Scientist: The target is a PilT protein domain protein from Spirochaetota.

Target sequence: MIIVLDASGAVEAALDREKGKQILDLLKVADITISPDIFISEATNVFWKYRKFSQFNDEICLKGIEFCINLIDDFVDSNNLWRESYFEGIKNQSSTYDMFYLVTARRNGAMLVTMDKKLNSIAKQYGIPIIEN

Starting minibinder: NEEIKELLKRVLKGLIEKIEEIAEEDKNDIVDKMLEIAEELLEEIEKGDVDIEEIAKKVKKLKIAFRAYNFESFNRVKSQ

Predicted starting complex, target first:
């Protein structure tokens, strides 16, 4: 089984939120966990916001980013994804950032793990396996 | 069979790179052991003539151990 994990799913696990344990358990049974490399910038930005708007210090944020990145076994080059992701974003009236994950999952026959409700709905419409509530 | 070997190599190469980065900052026996295991598993796959199912089980075990190490490391920082 191949999993595509987005930044929201990784942060859910990192901060031990409601779905965090379920996500980590899924990663244990996966043969490989992949993500488009835009994951790195998105995860970095999430913790940059925590540094600015919460009580997290640099040490916590850097370790949090590292934890998220280390959940991904291999990154897919976004340079190979951008054209299809653009058109899917137009078609689905959705962020192209989200479509990088969708396209990665579709191309690899992967399960998409995300906390984004709209992205889950789109993935379901395409028959891409998702995490169940 | 050859697809599974490529997958396991991708995972192990990624693990080795990540563990080496941690070893530069966190010198301890657990990190050193994980690195040794990852390098041995990669070497076994590259030599050929391997039990792929057994190697895959060992790679999964190593990934779980690495993830647990990272989670504990992160939690220690959060609790300071």
């Amino acid at each position: 089984m191949i999993i595509v994990l987005d930044a929201s799913g990784a942060v859910e696990a990192a901060l031990d939120r409601e779905k965090g344990k379920q996500i980590l358990d899924l990663l244990k049974v996966a043969d490989i966990t992949i993500s488009p490399d835009i994951f790195i910038s998105e995860a970095t930005n999430v913790f940059w916001k925590y540094r600015k708007f919460s009580q997290f210090n640099d040490e916590i944020c850097l370790k949090g980013i590292e934890f998220c990145i280390n959940l991904i076994d291999d990154f897919v080059d976004s340079n190979n994804l951008w054209r299809e992701s653009y058109f899917e974003g137009i078609k689905n009236q959705s962020s192209t950032y989200d479509m990088f994950y969708l396209v990665t999952a579709r191309r690899n026959g992967a399960m998409l793990v995300t906390m984004d409700k709209k992205l889950n709905s789109i993935a379901k419409q395409y028959g891409i396996p998702i995490i169940e509530n | 069979n050859e697809e599974i070997k490529e997958l396991l190599k991708r995972v192990l190469k990624g693990l080795i790179e990540k563990i080496e980065e941690i070893a530069e900052e966190d010198k301890n026996d657990i990190v050193d052991k994980m690195l040794e295991i990852a390098e041995e598993l990669l070497e076994e796959i590259e030599k050929g003539d391997v039990d792929i199912e057994e190697i895959a089980k060992k790679v999964k075990k190593l990934k779980i151990a690495f993830r647990a190490y990272n989670f504990e490391s992160f939690n220690r920082v959060k609790s300071q």

All structures and outcomes here reflect how a computer model sees the interface, and none is an experimental measurement.

What does I30A do in the binder?

Colleague: Predicted binding is essentially unchanged. Position 30 lies in the binder's second helix, where neither isoleucine nor alanine keeps steady contact with the target. The starting design remains the current lead.

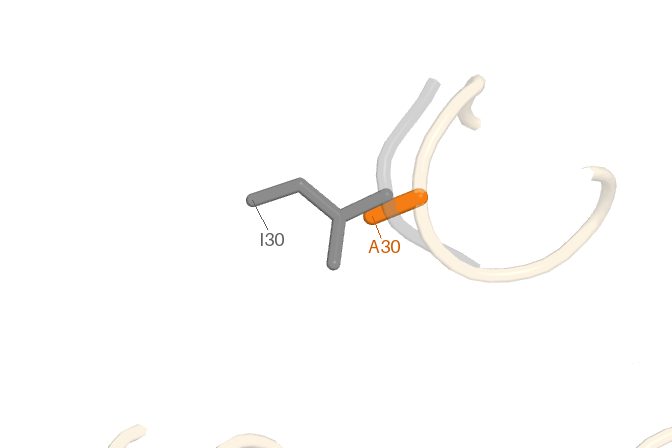
I30A has no target residue near enough to draw; close-ups show old side chains in gray, new ones in orange and target residues in blue. These views use one predicted model apiece and draw its polar contacts as dashes; the text counts only contacts that most of the models share.

Scientist: How about K18R/F74E?

Colleague: Predicted binding is sharply reduced, and the model cannot place the binder reliably. In the lead, first-helix K18 touches target N70 and hydrogen-bonds to the target's I72 backbone. Third-helix F74 rests against target A14, L15, I60, K63 and G64. A charged glutamate probably suits that mostly nonpolar patch poorly, though either mutation could contribute.

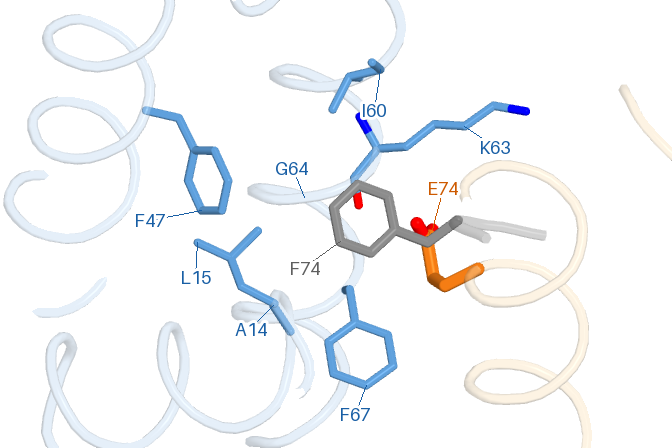
F74E with target A14, L15, I60, K63, G64 and F67.

Scientist: What about K78F, near the end of the third helix?

Colleague: It is predicted to be neutral. The lysine's hydrogen bond to the backbone of target A14 gives way to ring contacts with target L15 and F56. The exchange seems roughly even, and the lead stays.

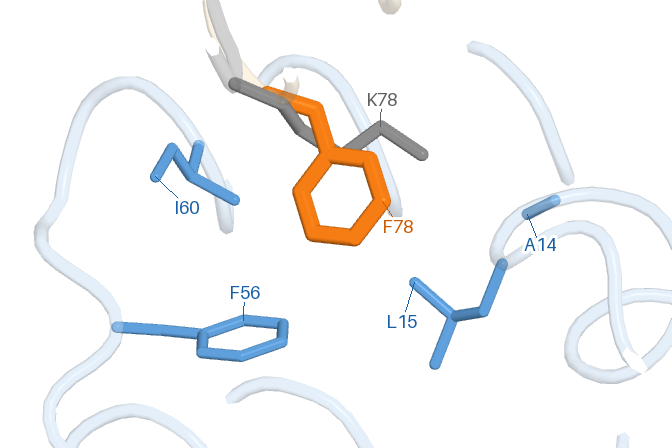
K78F with target A14, L15, F56 and I60.

Scientist: And K60E/K63Q, in the same helix?

Colleague: That design underperforms in silico. Binder K60 loses a salt bridge to target D31 and a hydrogen bond to the target's V29 backbone, while binder K63 loses its salt bridge to target D73. Both replacements only graze the target. These aspartates plausibly favor positive partners.

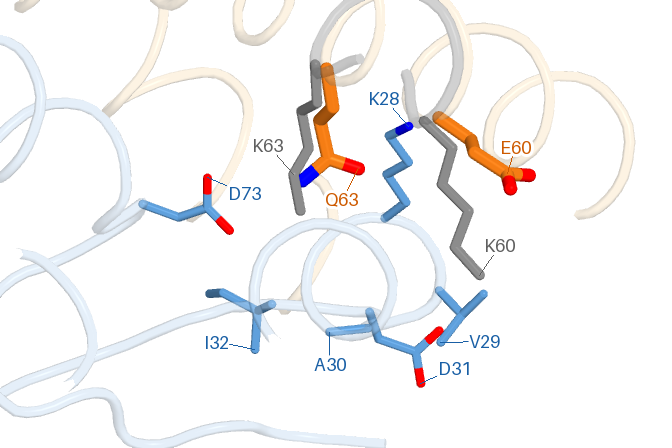
K60E/K63Q with target K28, V29, D31 and D73.

Scientist: What happens with F74H/V77A?

Colleague: The pair is predicted to be strongly deleterious, with no dependable docked arrangement. Binder V77 lies against target E59, I60 and K63, beside the patch that binder F74 covers. A more polar ring and a smaller neighbor would likely cover this surface less well, but their effects can't be separated.

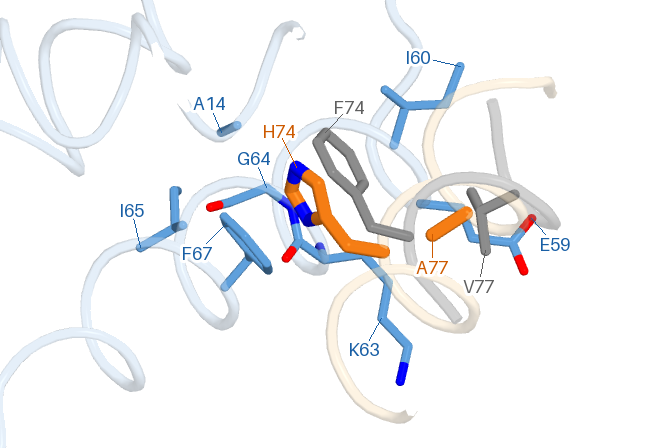
F74H/V77A laid onto the earlier design's pose, with target A14, E59, I60, K63 and F67.

Scientist: What does R67Q do, also in the third helix?

Colleague: Predicted binding is greatly improved, making this the current lead. The arginine rests on target L27 and L71. Glutamine keeps the L71 contact and hydrogen-bonds to the backbone of target N70. Binder N70 also gains hydrogen bonds to target N70 and the target's F67 backbone. A shorter, uncharged side chain may let the helices settle together better.

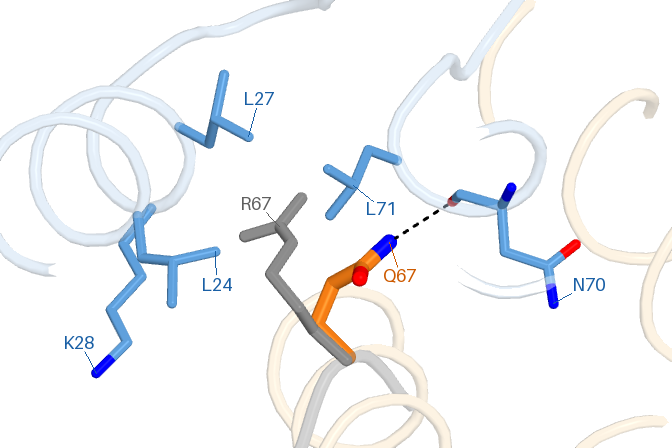
R67Q with target L24, L27, K28, N70 and L71.

Scientist: On that lead, how does K18Y/K60Y fare?

Colleague: It underperforms badly in silico. Binder Y18 still touches target N70 but lacks the lysine's hydrogen bond to the target's I72 backbone. Binder K60 only brushes the target in this lead, whereas Y60 contacts target D31 and bonds to its backbone. Binder Q67 also loses its hydrogen bond, and the gain at position 60 apparently can't offset the losses.

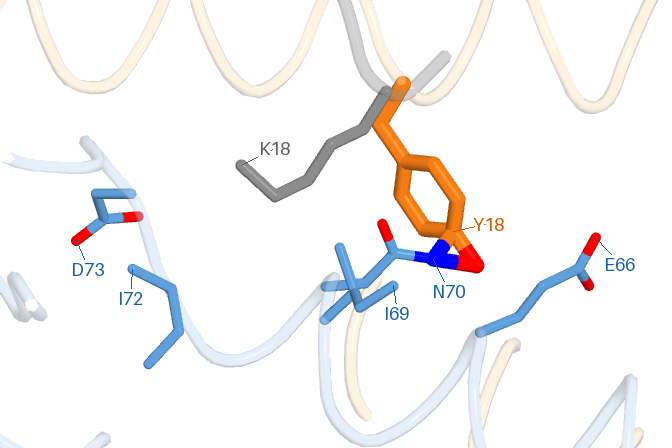
K18Y with target E66, I69, N70, I72 and D73.

Scientist: What about K63A/S73G?

Colleague: Predicted binding is heavily reduced. Binder K63 gives up its salt bridge to target D73, and binder S73 its hydrogen bond to target K63. Binder R10 and V11 also come away from target I32. Both lost polar links may matter, and glycine could loosen the third helix.

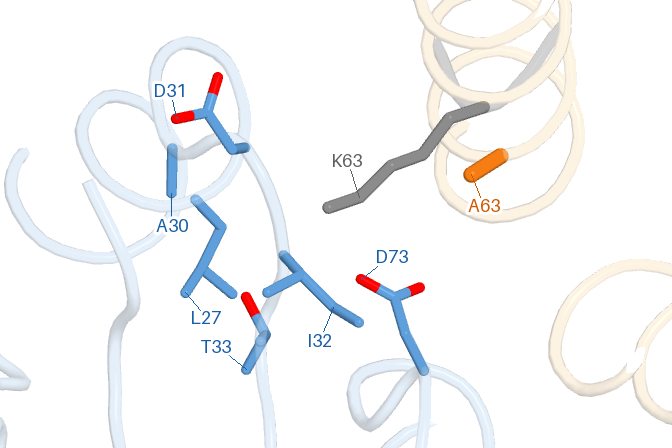
K63A with target D31, I32, T33 and D73.

Scientist: And Q67K?

Colleague: It is predicted to be deleterious. The lysine gains a salt bridge to target D73 and a hydrogen bond to the target's L71 backbone, but drops glutamine's bond to the target's N70 backbone. First-helix contacts with target D31 and I32 also slip. As with arginine, a long, positive side chain seems a poorer fit in this setting, so Q67 stays.

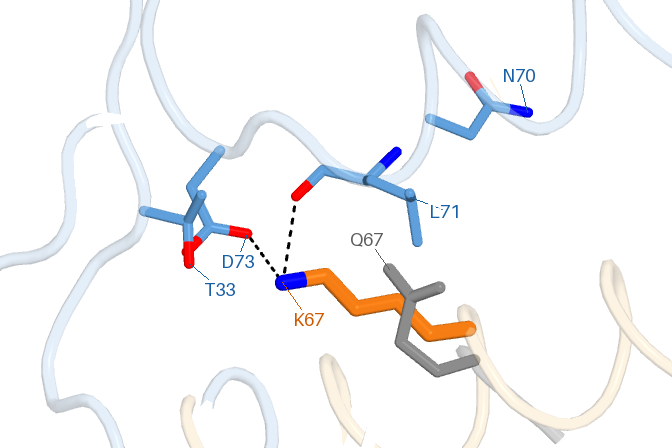
Q67K with target T33, N70, L71 and D73.

Scientist: What does F66G do next door?

Colleague: Predicted binding is markedly reduced. The phenylalanine lies against target N70, while glycine makes no lasting contact. Binder Q67 loses both its hydrogen bond and its contact with target L71. The ring may brace this stretch of the interface, or glycine may destabilize the helix.

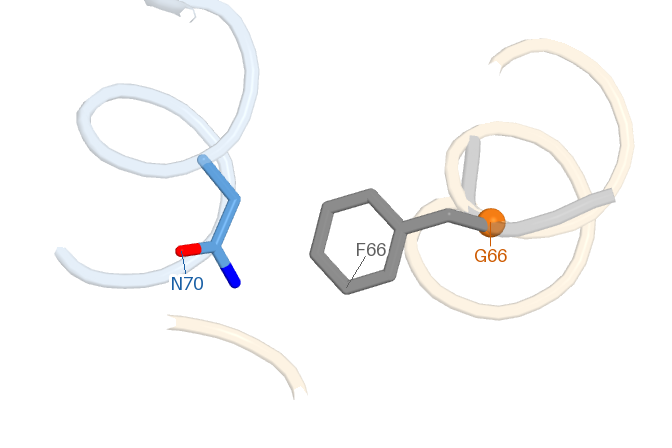
F66G with target N70.

Scientist: How about L7K/F74V?

Colleague: That design falls far behind the lead in silico, and its placement is uncertain. First-helix L7 sits against target D31 and I32, and binder F74 now touches target A14, K63, G64 and F67. Adding charge at one site and shrinking the other probably weakens nonpolar packing, in unknown proportions.

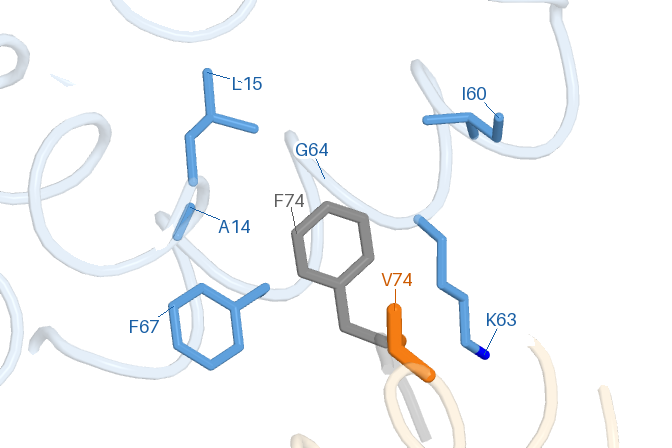
F74V laid onto the earlier design's pose, with target A14, I60, K63, G64 and F67.

Scientist: What happens with K18L alone?

Colleague: It is predicted to be highly deleterious. Leucine hardly reaches target N70, and its side chain cannot donate a hydrogen bond to the target's I72 backbone. Tyrosine misses that bond too, which suggests that lysine's reach and amino tip suit this site.

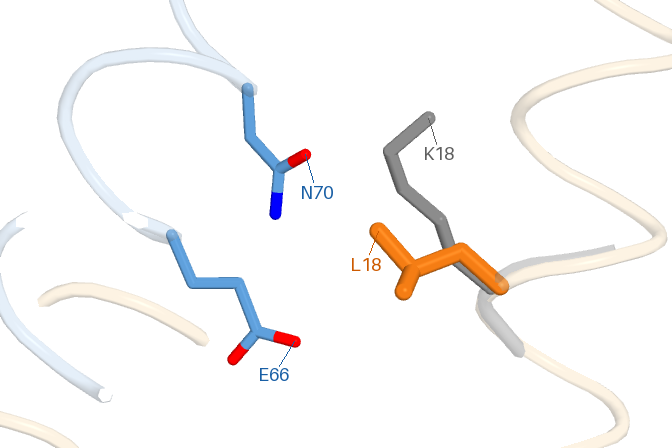
K18L with target E66 and N70, the old binder laid onto the new pose.

Scientist: And R10F, in the first helix?

Colleague: Predicted binding is severely reduced, and no trustworthy pose emerges. The arginine rests on target I32 and forms a salt bridge with target D74, both in strands. Phenylalanine offers nonpolar surface but no charge, so the missing salt bridge is a likely cause.

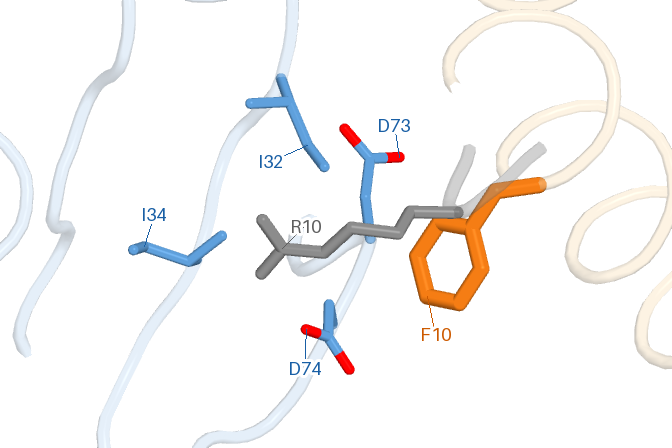
R10F with target I32, I34, D73 and D74.

Scientist: What about V11L/G14R?

Colleague: It underperforms the lead in silico. Binder L11 touches target I32 and D73 as valine does. Binder G14 just skims target D73, and arginine merely brushes D73, D74 and F75, without a salt bridge. Binder L7 and R10 lose contact with target I32, so the added bulk may nudge the first helix away.

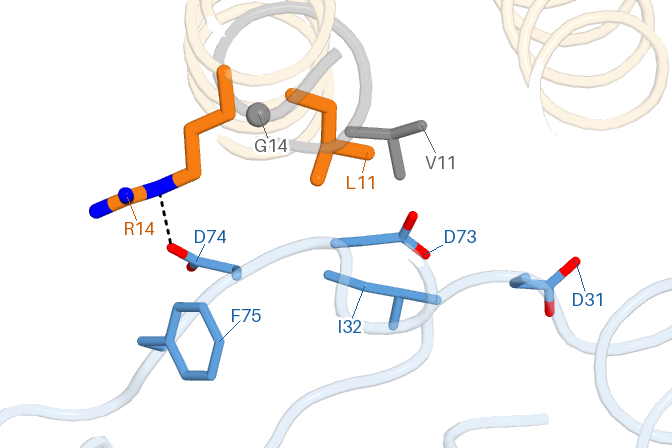
V11L/G14R with target I32, D73, D74 and F75.

Scientist: How does F66Y/N70W do?

Colleague: The pair is predicted to be very deleterious. Binder Y66 keeps contact with target N70 and adds a hydrogen bond to it. Binder W70 spreads over target E66, F67 and N70 but forfeits the asparagine's hydrogen bonds, while binder K18 loses contact with target N70. Crowding is plausible, though neither mutation is isolated.

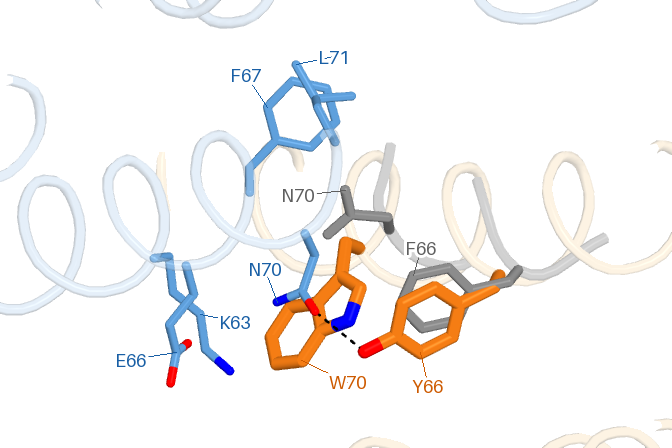
F66Y/N70W with target E66, F67, N70 and L71.

Scientist: And K63L/F74Y?

Colleague: Predicted binding is greatly reduced, with no convincing placement. Leucine cannot replace binder K63's salt bridge to target D73, and tyrosine adds a hydroxyl to the ring lying against target A14, G64 and F67. Either could be responsible.

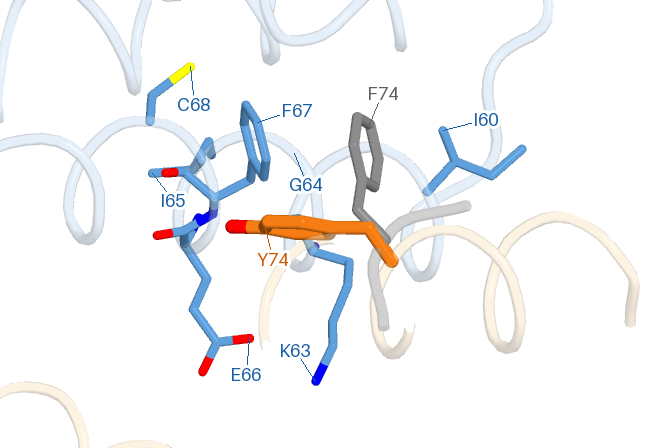
F74Y laid onto the earlier design's pose, with target I60, K63, G64 and F67.

Scientist: What does E21R/F71L do?

Colleague: It outperforms in silico and becomes the current lead. Position 21, in the binder's first helix, has no steady target contact before or after. In the third helix, binder F71 touches target L24 and F67, whereas leucine keeps only F67. Binder S73 also loses its hydrogen bond to target K63. The contacts don't explain the gain or show which mutation provides it.

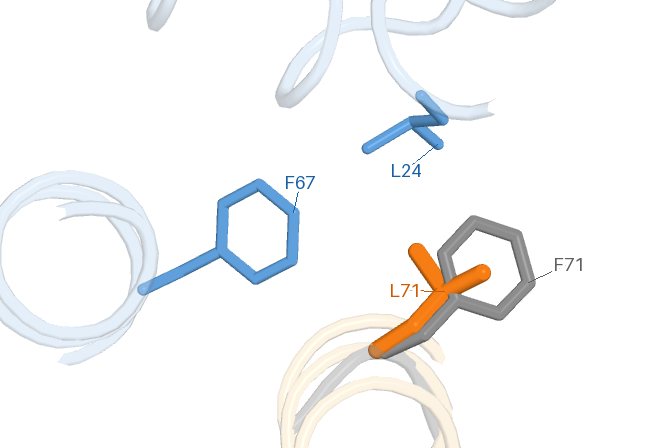
F71L with target L24 and F67.

Scientist: On that lead, what about Q67K/N70S?

Colleague: Predicted binding is about unchanged, so the lead stays. Binder K67 again swaps the bond to the target's N70 backbone for one to its L71 backbone and a salt bridge to target D73. Binder S70 still bonds to target N70 but leaves target F67. The first helix slips as it does with Q67K alone, so that slip need not be costly. Serine might accommodate the lysine, but the lead differs too.

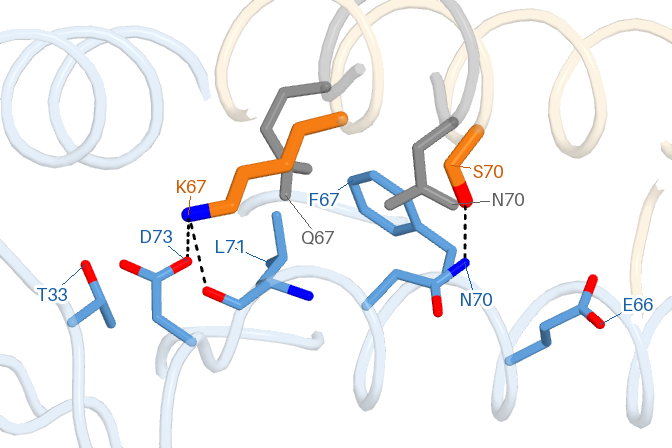
Q67K/N70S with target F67, N70, L71 and D73.

Scientist: Which design is best overall?

Colleague: The one carrying E21R/R67Q/F71L. Its predicted binding is greatly improved over the start, and its interface is modelled with confidence.

Final sequence: NEEIKELLKRVLKGLIEKIERIAEEDKNDIVDKMLEIAEELLEEIEKGDVDIEEIAKKVKKLKIAFQAYNLESFNRVKSQ

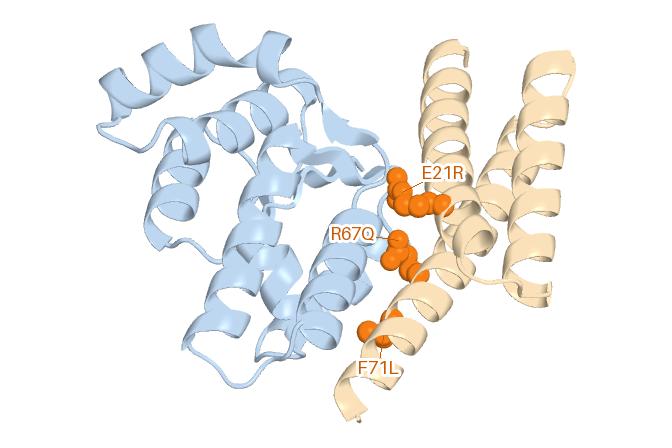
The final complex, with the target in pale blue, the binder in pale orange and side chains that differ from the start as orange spheres.

Scientist: So what does this target want from a binder?

Colleague: The predictions favor positive side chains toward its aspartates: binder R10 at target D74, binder K63 at target D73 and, less consistently, binder K60 at target D31. They also favor binder K18 reaching the target's I72 backbone. Around target N70, they favor binder F66 for packing and the amides of binder Q67 and N70 for hydrogen bonds, although lysine and serine together are tolerated at those amide positions.

Nonpolar contacts carry the rest: binder L7 and V11 on target I32, binder L71 on target F67, and binder F74 and V77 around target I60. Every design replacing F74 loses a reliable pose, though each has a second mutation. Positions 30 and 78 tolerate the substitutions tried.

The predictions argue against nonpolar replacements at binder positions 10 and 18 and against glycine at 66. With less certainty, they discourage removing the charge at 63 or adding bulk at 11, 14 and 70.